The binder covers a mostly helical surface, with adjoining strands and loops, on a Myb/SANT-like domain-containing protein from Rhododendron. It is a nanobody, numbered sequentially along its chain. Nothing here was made or tested, and all structures and binding effects are predictions.

Target: MASKIWSEAEESQLLSALTSTIQSPMWNAEQGTFNPSYVNYLQGLMAVEFPDAPIEDFHIKTKITSWKQTCKIIMNLIHAPGFDWDPTRHEVVAKDDVWVAYLQDHPQAKMAKGVQFPQFNDWCLCFVRPNP

Starting binder: QVKLQESGGGLVQPGESLTLSCAVSVRNFSGYTLGWYRQAPGKQREMVASILTRNLTIYLDSVKGRFTVSRDNTKNTVKLQMNSLKPEDTAIYYCNAIEVRDDDFLYYWGQGTQVTVSS

In silico complex, binder last:
């Protein structure tokens, strides 16, 4: 089964739409969560921008879940001893021996080594929001 | 248990400055995202500034260039320097700590400190 291949334009538009959704009725400030139908709302916005490339609800849900998981991995890395964040390169940085030690206990974090994440600040805005 | 205590609020004139401070009682302070949120009367609480590491800060657009968040990982404190204050900045300001969990995020709040900017 082929998964959706997201273009840069599609990812950029989805993230922009998600960020704006926090300022909309889809955001439940009391619970600190999105309205359960927020994926359908985002699908509607994406269909306007990409009418010839059908993006379905499950594509959007899967992409957002992947972004949230990556956001958590990066947050755990930058909070760990010996790791830092390069704000110009949007990259997690550490000496090789620090990476080797961390990855023994957190092998999923290898996806972030040597990778730039220009969207990370926007992910933080969307996913790292306190429940009042 | 995470405990947060704000200080430094008060009444000031437009254009003046205030420094808010927050003492955070935790074992692993560097493992938390810290921040400041505010709530004006009749409005929802909004993020003002967040600091994930000393090199990674995020600001509300309307305070960018005027407010600076910082953290001291040896004293377990987070501060908000507020310059060029405007009446629109009047709100209760809350210190916040965020812990990353496998299944989601946990949020910890202080009791808040009032900032009032009058003309």
């Amino acid at each position: 089964m082929a998964s959706k291949i997201w273009s840069e334009a599609e990812e950029s538009q989805l993230l922009s739409a998600l960020t704006s959704t926090i300022q909309s009725p889809m955001w439940n400030a009391e619970q600190g969560t999105f309205n359960p139908s927020y994926v359908n709302y985002l699908q509607g916005l994406m269909a306007v921008e990409f009418p010839d490339a059908p993006i379905e609800d499950f594509h959007i849900k899967t992409k957002i879940t992947s972004w949230k998981q990556t956001c958590k991995i990066i947050m755990n890395l930058i909070h760990a001893p010996g790791f830092d964040w390069d704000p110009t390169r949007h990259e997690v940085v550490a000496k090789d021996d620090v990476w080797v030690a961390y990855l023994q206990d957190h092998p999923q974090a290898k996806m972030a080594k040597g990778v730039q994440f220009p969207q990370f600040n926007d992910w933080c805005l969307c996913f790292v929001r306190p429940n009042p | 248990q995470v405990k947060l205590q704000e200080s430094g609020g008060g009444l000031v004139q437009p254009g003046e400055s205030l420094t808010l401070s927050c003492a955070v009682s935790v074992r692993n302070f560097s493992g938390y995202t810290l921040g400041w949120y505010r709530q004006a009367p009749g409005k929802q609480r909004e993020m003002v500034a967040s600091i994930l590491t000393r090199n990674l800060t995020i600001y509300l657009d309307s305070v960018k260039g005027r407010f600076t968040v910082s953290r001291d990982n040896t004293k377990n404190t987070v501060k908000l320097q507020m310059n060029s204050l405007k009446p629109e900045d009047t709100a209760i300001y809350y210190c916040n700590a965020i812990e990353v969990r496998d299944d989601d995020f946990l949020y910890y709040w202080g009791q808040g400190t009032q900032v009032t900017v009058s003309s």

Each round makes replacements in the running best, initially the starting binder, and is judged against it.

Q: Binder Leu56 in CDR2 rests against target Trp85 and Phe120, and Ile98 in CDR3 against target Val128. What is the predicted outcome of L56K with I98V?

A: Greatly impaired binding, with no reliable pose. Lysine probably suits the aromatic patch poorly, though shortening residue 98 may also matter.

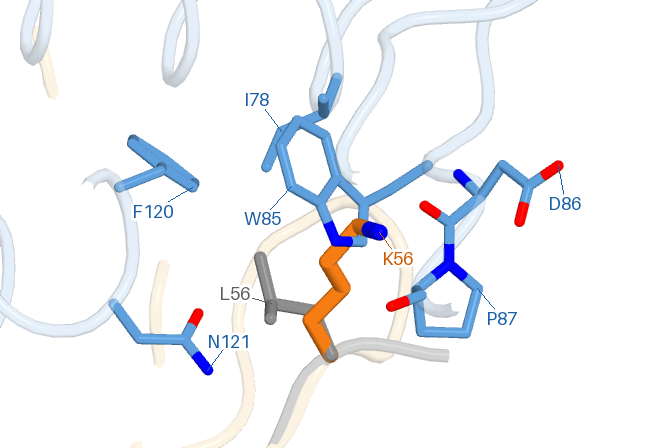
L56K overlaid on the earlier pose near target Trp85 and Phe120, with the old side chain gray, the new orange and target residues blue. These views use one predicted model apiece and draw its polar contacts as dashes; the text follows the consensus of the predictions, so the two can differ.

Q: Binder Tyr32 in CDR1 grazes target His79. Tyr107 in CDR3 lies against target Arg129 and Pro130, hydrogen-bonding to the former's backbone. Is the Y32M, Y107R variant a stronger predicted binder?

A: No, far weaker, and it cannot be placed with confidence. One plausible cause is trading a ring for a positive charge beside target Arg129.

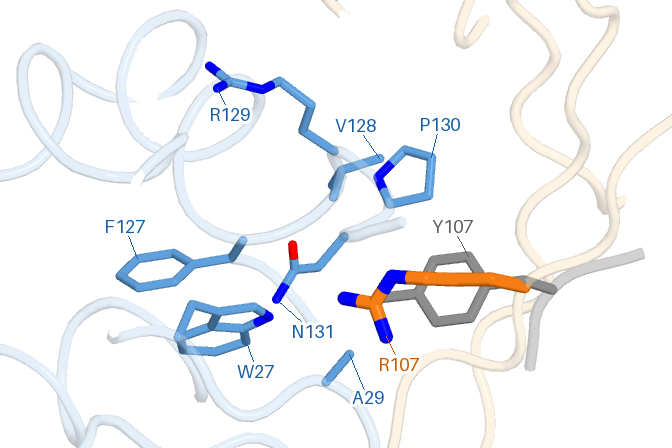
Y107R with target Val128, Arg129 and Pro130.

Q: Binder Leu52 in CDR2 touches target Met75, Ile78 and Phe120, while Asp104 in CDR3 forms a salt bridge with target Lys68. Could you tell me whether L52F with D104E improves predicted affinity?

A: Yes, it improves, and this becomes the running best. Phe52 meets target Met75, Cys124 and Val128, keeping a backbone hydrogen bond to His79. Glu104 has no lasting contact, so the ring's fit in a hydrophobic patch is the likelier, though unproven, explanation.

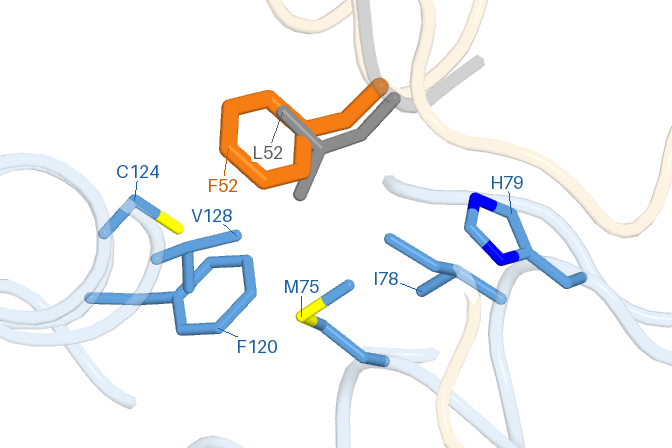
L52F with target Met75, Cys124 and Val128.

Q: Binder Phe52 now occupies that patch, and Leu56 still touches target Trp85 and Phe120. Should I expect F52L with L56Y to change binding?

A: Predicted binding stays about the same, so the running best stands. Leu52 regains its earlier contacts, and Tyr56 adds hydrogen bonds to target Asn121. These may offset the lost ring at 52 and the contacts shed by binder Gly31 and Asn55.

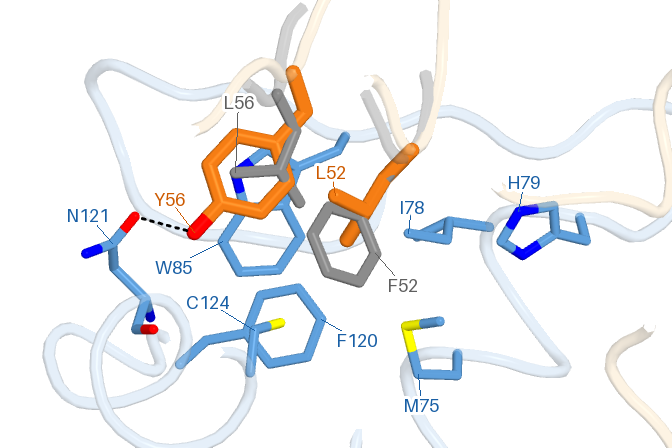
F52L and L56Y with target Met75, Trp85, Phe120 and Asn121.

Q: Binder Arg54 in CDR2 forms a salt bridge with target Asp84, Leu56 touches target Trp85 and Phe120, and Tyr107 touches target Arg129 and Pro130. Characterise the predicted outcome of R54K, L56F and Y107F together.

A: Improved binding, and all three are carried forward. Lys54 loses the bridge, but binder Thr53 gains a hydrogen bond to target Asp84. Phe56 extends to target Asn121 and Cys124, and Phe107 to target Val128. Broader packing probably helps, although no one replacement can be credited.

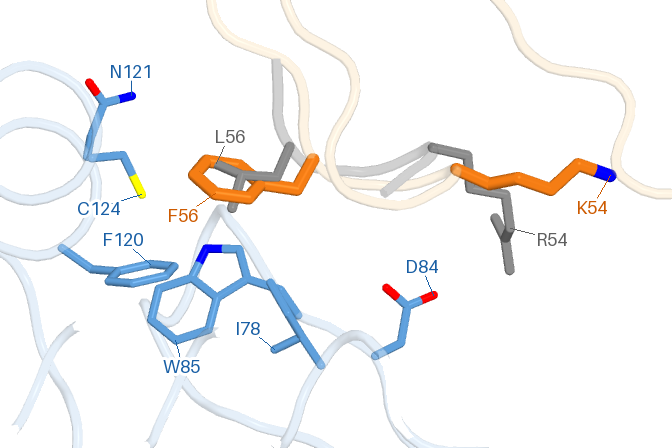
L56F and R54K with target Asp84, Trp85, Phe120 and Cys124.

Q: Binder Asn55 in CDR2 hydrogen-bonds to target Asp84, Arg101 in CDR3 brushes target Asn76, and Phe107 covers target Val128 to Pro130. Do N55M, R101Y and F107V make a stronger predicted binder?

A: No, a much weaker one, with no dependable pose. Methionine cannot supply asparagine's side-chain hydrogen bond and valine offers less surface than a ring, so either may contribute.

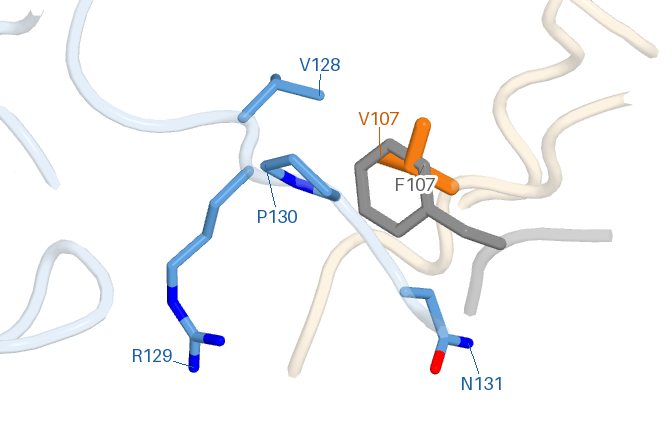
F107V with target Val128, Arg129 and Pro130.

Q: Binder Gly31 in CDR1 skims target His79, and Asp102 in CDR3 skims target Lys72 and Asn76. Would you tell me whether G31N with D102F improves predicted affinity?

A: No, it is roughly steady, and neither is kept. Asn31 remains marginal, while Phe102 touches target His106 and makes a backbone hydrogen bond to target Asn76. Contacts lost by binder Phe52 and Thr53 may cancel the gains.

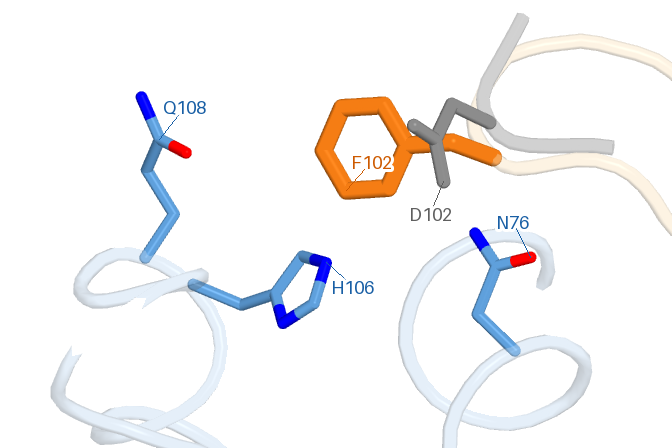
D102F with target Asn76 and His106.

Q: Binder Thr53 touches target Ile78 and hydrogen-bonds to Asp84, while Phe56 nestles against target Trp85, Phe120, Asn121 and Cys124. Should I expect T53Q with F56R to leave binding intact?

A: Expect a large change for the worse, with no trustworthy pose. As with lysine earlier, a charge at 56 may be poorly accommodated, though the longer residue at 53 could share the blame.

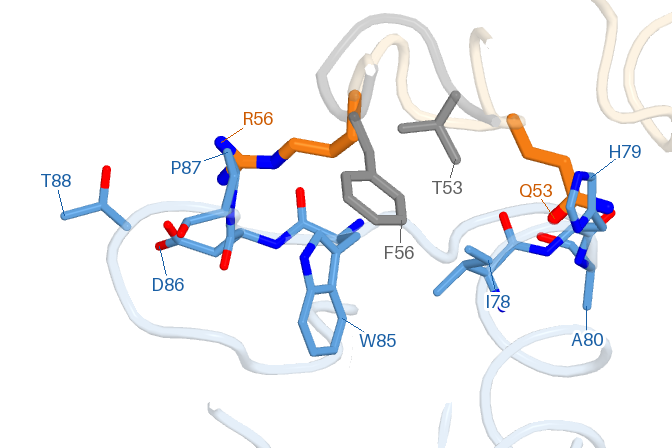
F56R and T53Q overlaid on the earlier pose near target Ile78, His79 and Trp85.

Q: Binder Gly31 is at the fringe of target His79, and Phe107 spans target Val128 to Pro130. What binding outcome is predicted for G31D with F107P?

A: Impaired binding. Asp31 stays peripheral, and Pro107 touches only target Pro130. The reduced coverage there probably outweighs new contacts elsewhere.

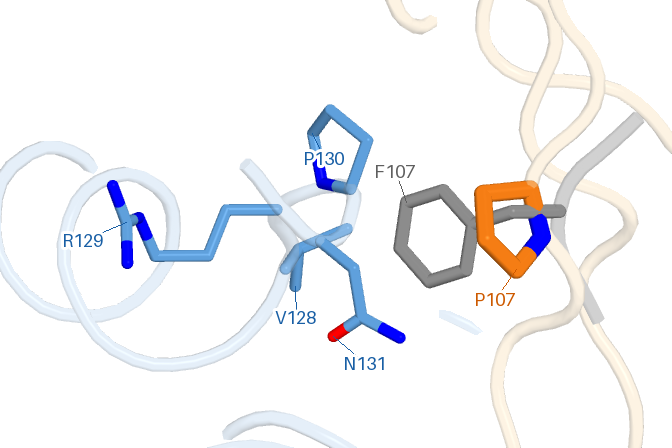
F107P with target Val128, Arg129 and Pro130.

Q: In CDR3, binder Asp102 grazes target Lys72 and Asn76, and Phe105 sits against target Lys72, Met75 and Val128. Is the D102E, F105Y variant predicted to bind more strongly?

A: Yes, and it becomes the running best. Glu102 hydrogen-bonds to target His106 and, through a backbone bond, to Asn76. Tyr105 keeps the ring's contacts, and binder Arg101 gains a backbone hydrogen bond to target Lys72. Glutamate's extra reach plausibly helps, but the two replacements are not separated.

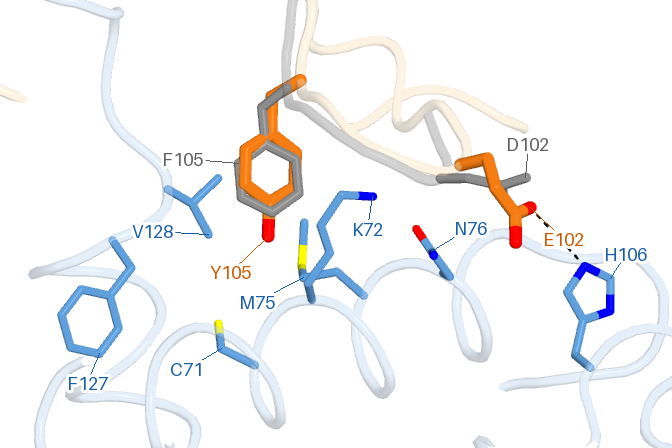
F105Y and D102E with target Lys72, Met75, Asn76 and His106.

Q: Binder Phe56 now contacts target Ile78, Trp85, Phe120, Asn121 and Cys124, and Phe107 covers target Val128 to Pro130. Can you say whether F56I with F107Q improves predicted affinity?

A: No, it drops. Ile56 retains only target Trp85 and Phe120. Gln107 shifts to target Pro130 and Asn131, hydrogen-bonding to the latter's backbone, which apparently cannot make up for losing two rings.

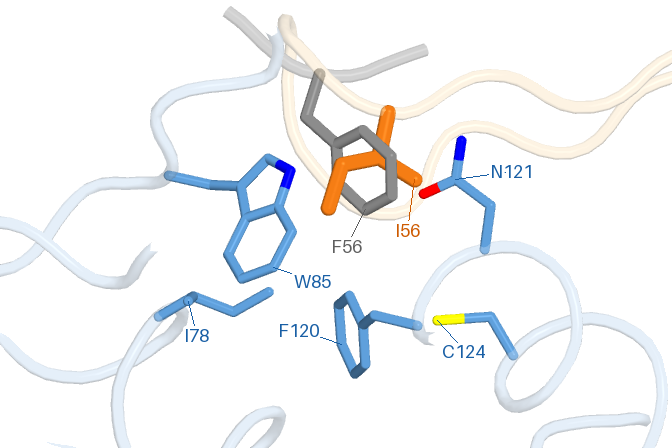
F56I with target Ile78, Trp85, Phe120 and Cys124.

Q: Binder Asp103 in CDR3 brushes target Lys72, while Tyr105 rests against target Lys72, Met75 and Val128. Should I expect D103T with Y105K to alter binding?

A: Yes, predicted binding is far worse. Thr103 stays marginal, and Lys105 only skims target Phe127 and Val128. Losing the ring and bringing a positive charge near target Lys72 is the likely cause.

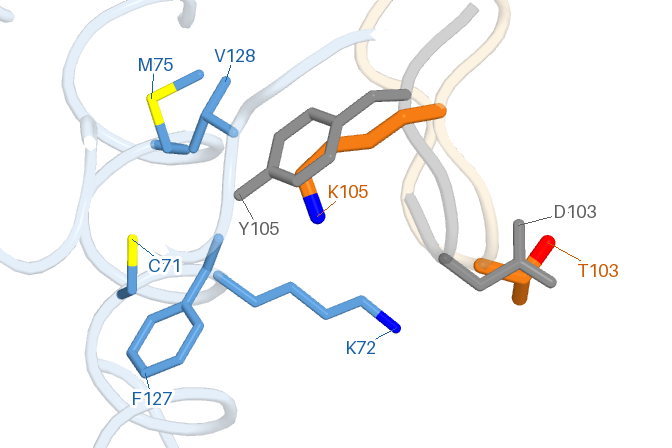
Y105K and D103T with target Lys72, Met75 and Val128.

Q: In CDR2, binder Phe52 touches target Met75 and Cys124, and Ile58 touches target Asn121 and Leu125. Characterise the predicted outcome of F52S with I58S.

A: Severely impaired binding, with no convincing pose. Two small polar serines presumably leave this largely hydrophobic surface unfilled.

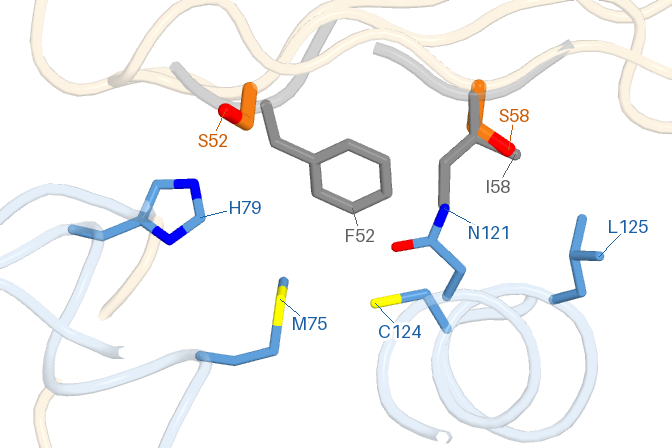
I58S and F52S overlaid on the earlier pose near target Met75, Cys124 and Leu125.

Q: Binder Tyr32 lightly touches target His79, and Thr53 contacts target Ile78 and hydrogen-bonds to Asp84. Is the Y32A, T53L variant a stronger predicted binder?

A: No, it is weaker. Ala32 has no stable contact, and Leu53 lies against target Ile78 and His79. Binder residues 53 and 55 both lose their hydrogen bonds to target Asp84, and a new salt bridge from Lys54 seemingly fails to compensate.

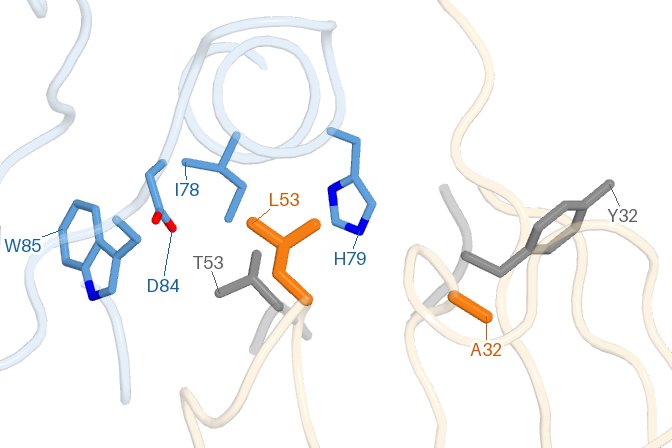
T53L and Y32A with target Ile78, His79 and Asp84.

Q: Binder Asp103 and Glu104 graze target Lys72, and Phe107 covers target Val128 to Pro130. Please tell me whether D103E, E104Q and F107E improve predicted affinity.

A: No, it drops sharply, and the pose moves. Glu103 gains a salt bridge with target Lys72, Gln104 holds no contact, and Glu107 meets target Pro130 and Asn131. The missing ring and binder Thr53's lost contacts probably outweigh the bridge.

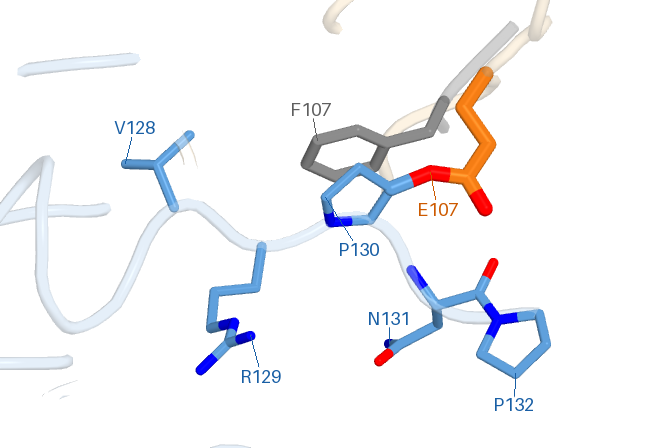
F107E with target Arg129, Pro130 and Asn131.

Q: Binder Phe56 fills the patch around target Trp85 and Phe120, and Tyr105 touches target Lys72, Met75 and Val128. Should I expect F56Y with Y105W to leave binding intact, or change it?

A: Expect it to stay about intact, so neither is kept. The pose shifts, and Tyr56 retains only target Trp85. Trp105 keeps the old contacts and adds a hydrogen bond to target Asn76, which, with new framework contacts, may balance the losses.

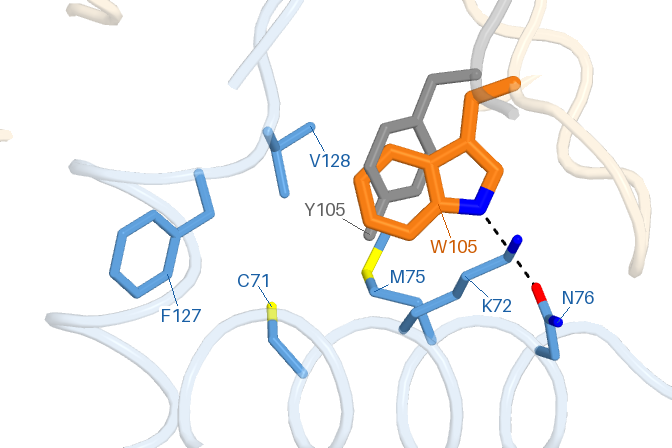
Y105W with target Lys72, Met75, Asn76 and Val128.

The best design comes from round 10 and carries L52F, R54K, L56F, D102E, D104E, F105Y and Y107F. It is predicted to bind far better than the start, with a confidently modelled interface.

Final binder: QVKLQESGGGLVQPGESLTLSCAVSVRNFSGYTLGWYRQAPGKQREMVASIFTKNFTIYLDSVKGRFTVSRDNTKNTVKLQMNSLKPEDTAIYYCNAIEVREDEYLFYWGQGTQVTVSS

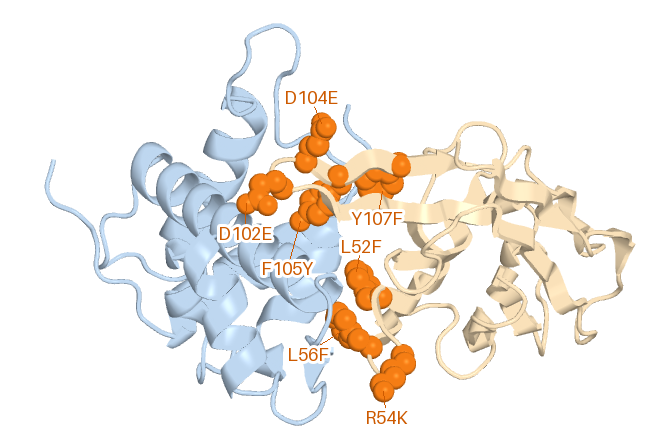
The final complex, with the target pale blue, the binder pale orange and side chains that differ from the start as orange spheres.

The predictions favor a binder that covers this target with rings: Phe52 against target Met75 and Cys124, Phe56 against Trp85 and Phe120, Tyr105 against Lys72, Met75 and Val128, and Phe107 along Val128 to Pro130. Other aromatics appear tolerable at 56 and 105, and binder Ile58 adds hydrophobic contact with target Leu125. Around these, they favor hydrogen-bonding side chains, with binder Thr53 and Asn55 facing target Asp84, Thr33 facing His79 and Glu102 reaching His106. Salt bridges from binder positions 54 and 104 appear dispensable.

Since replacements always came in groups, individual roles are inferred. The patterns to avoid are positive charges at binder positions 56 and 105, non-aromatic residues at 107, serines at 52 and 58 together, and larger residues at 53 or 55 that risk the hydrogen bonds to target Asp84.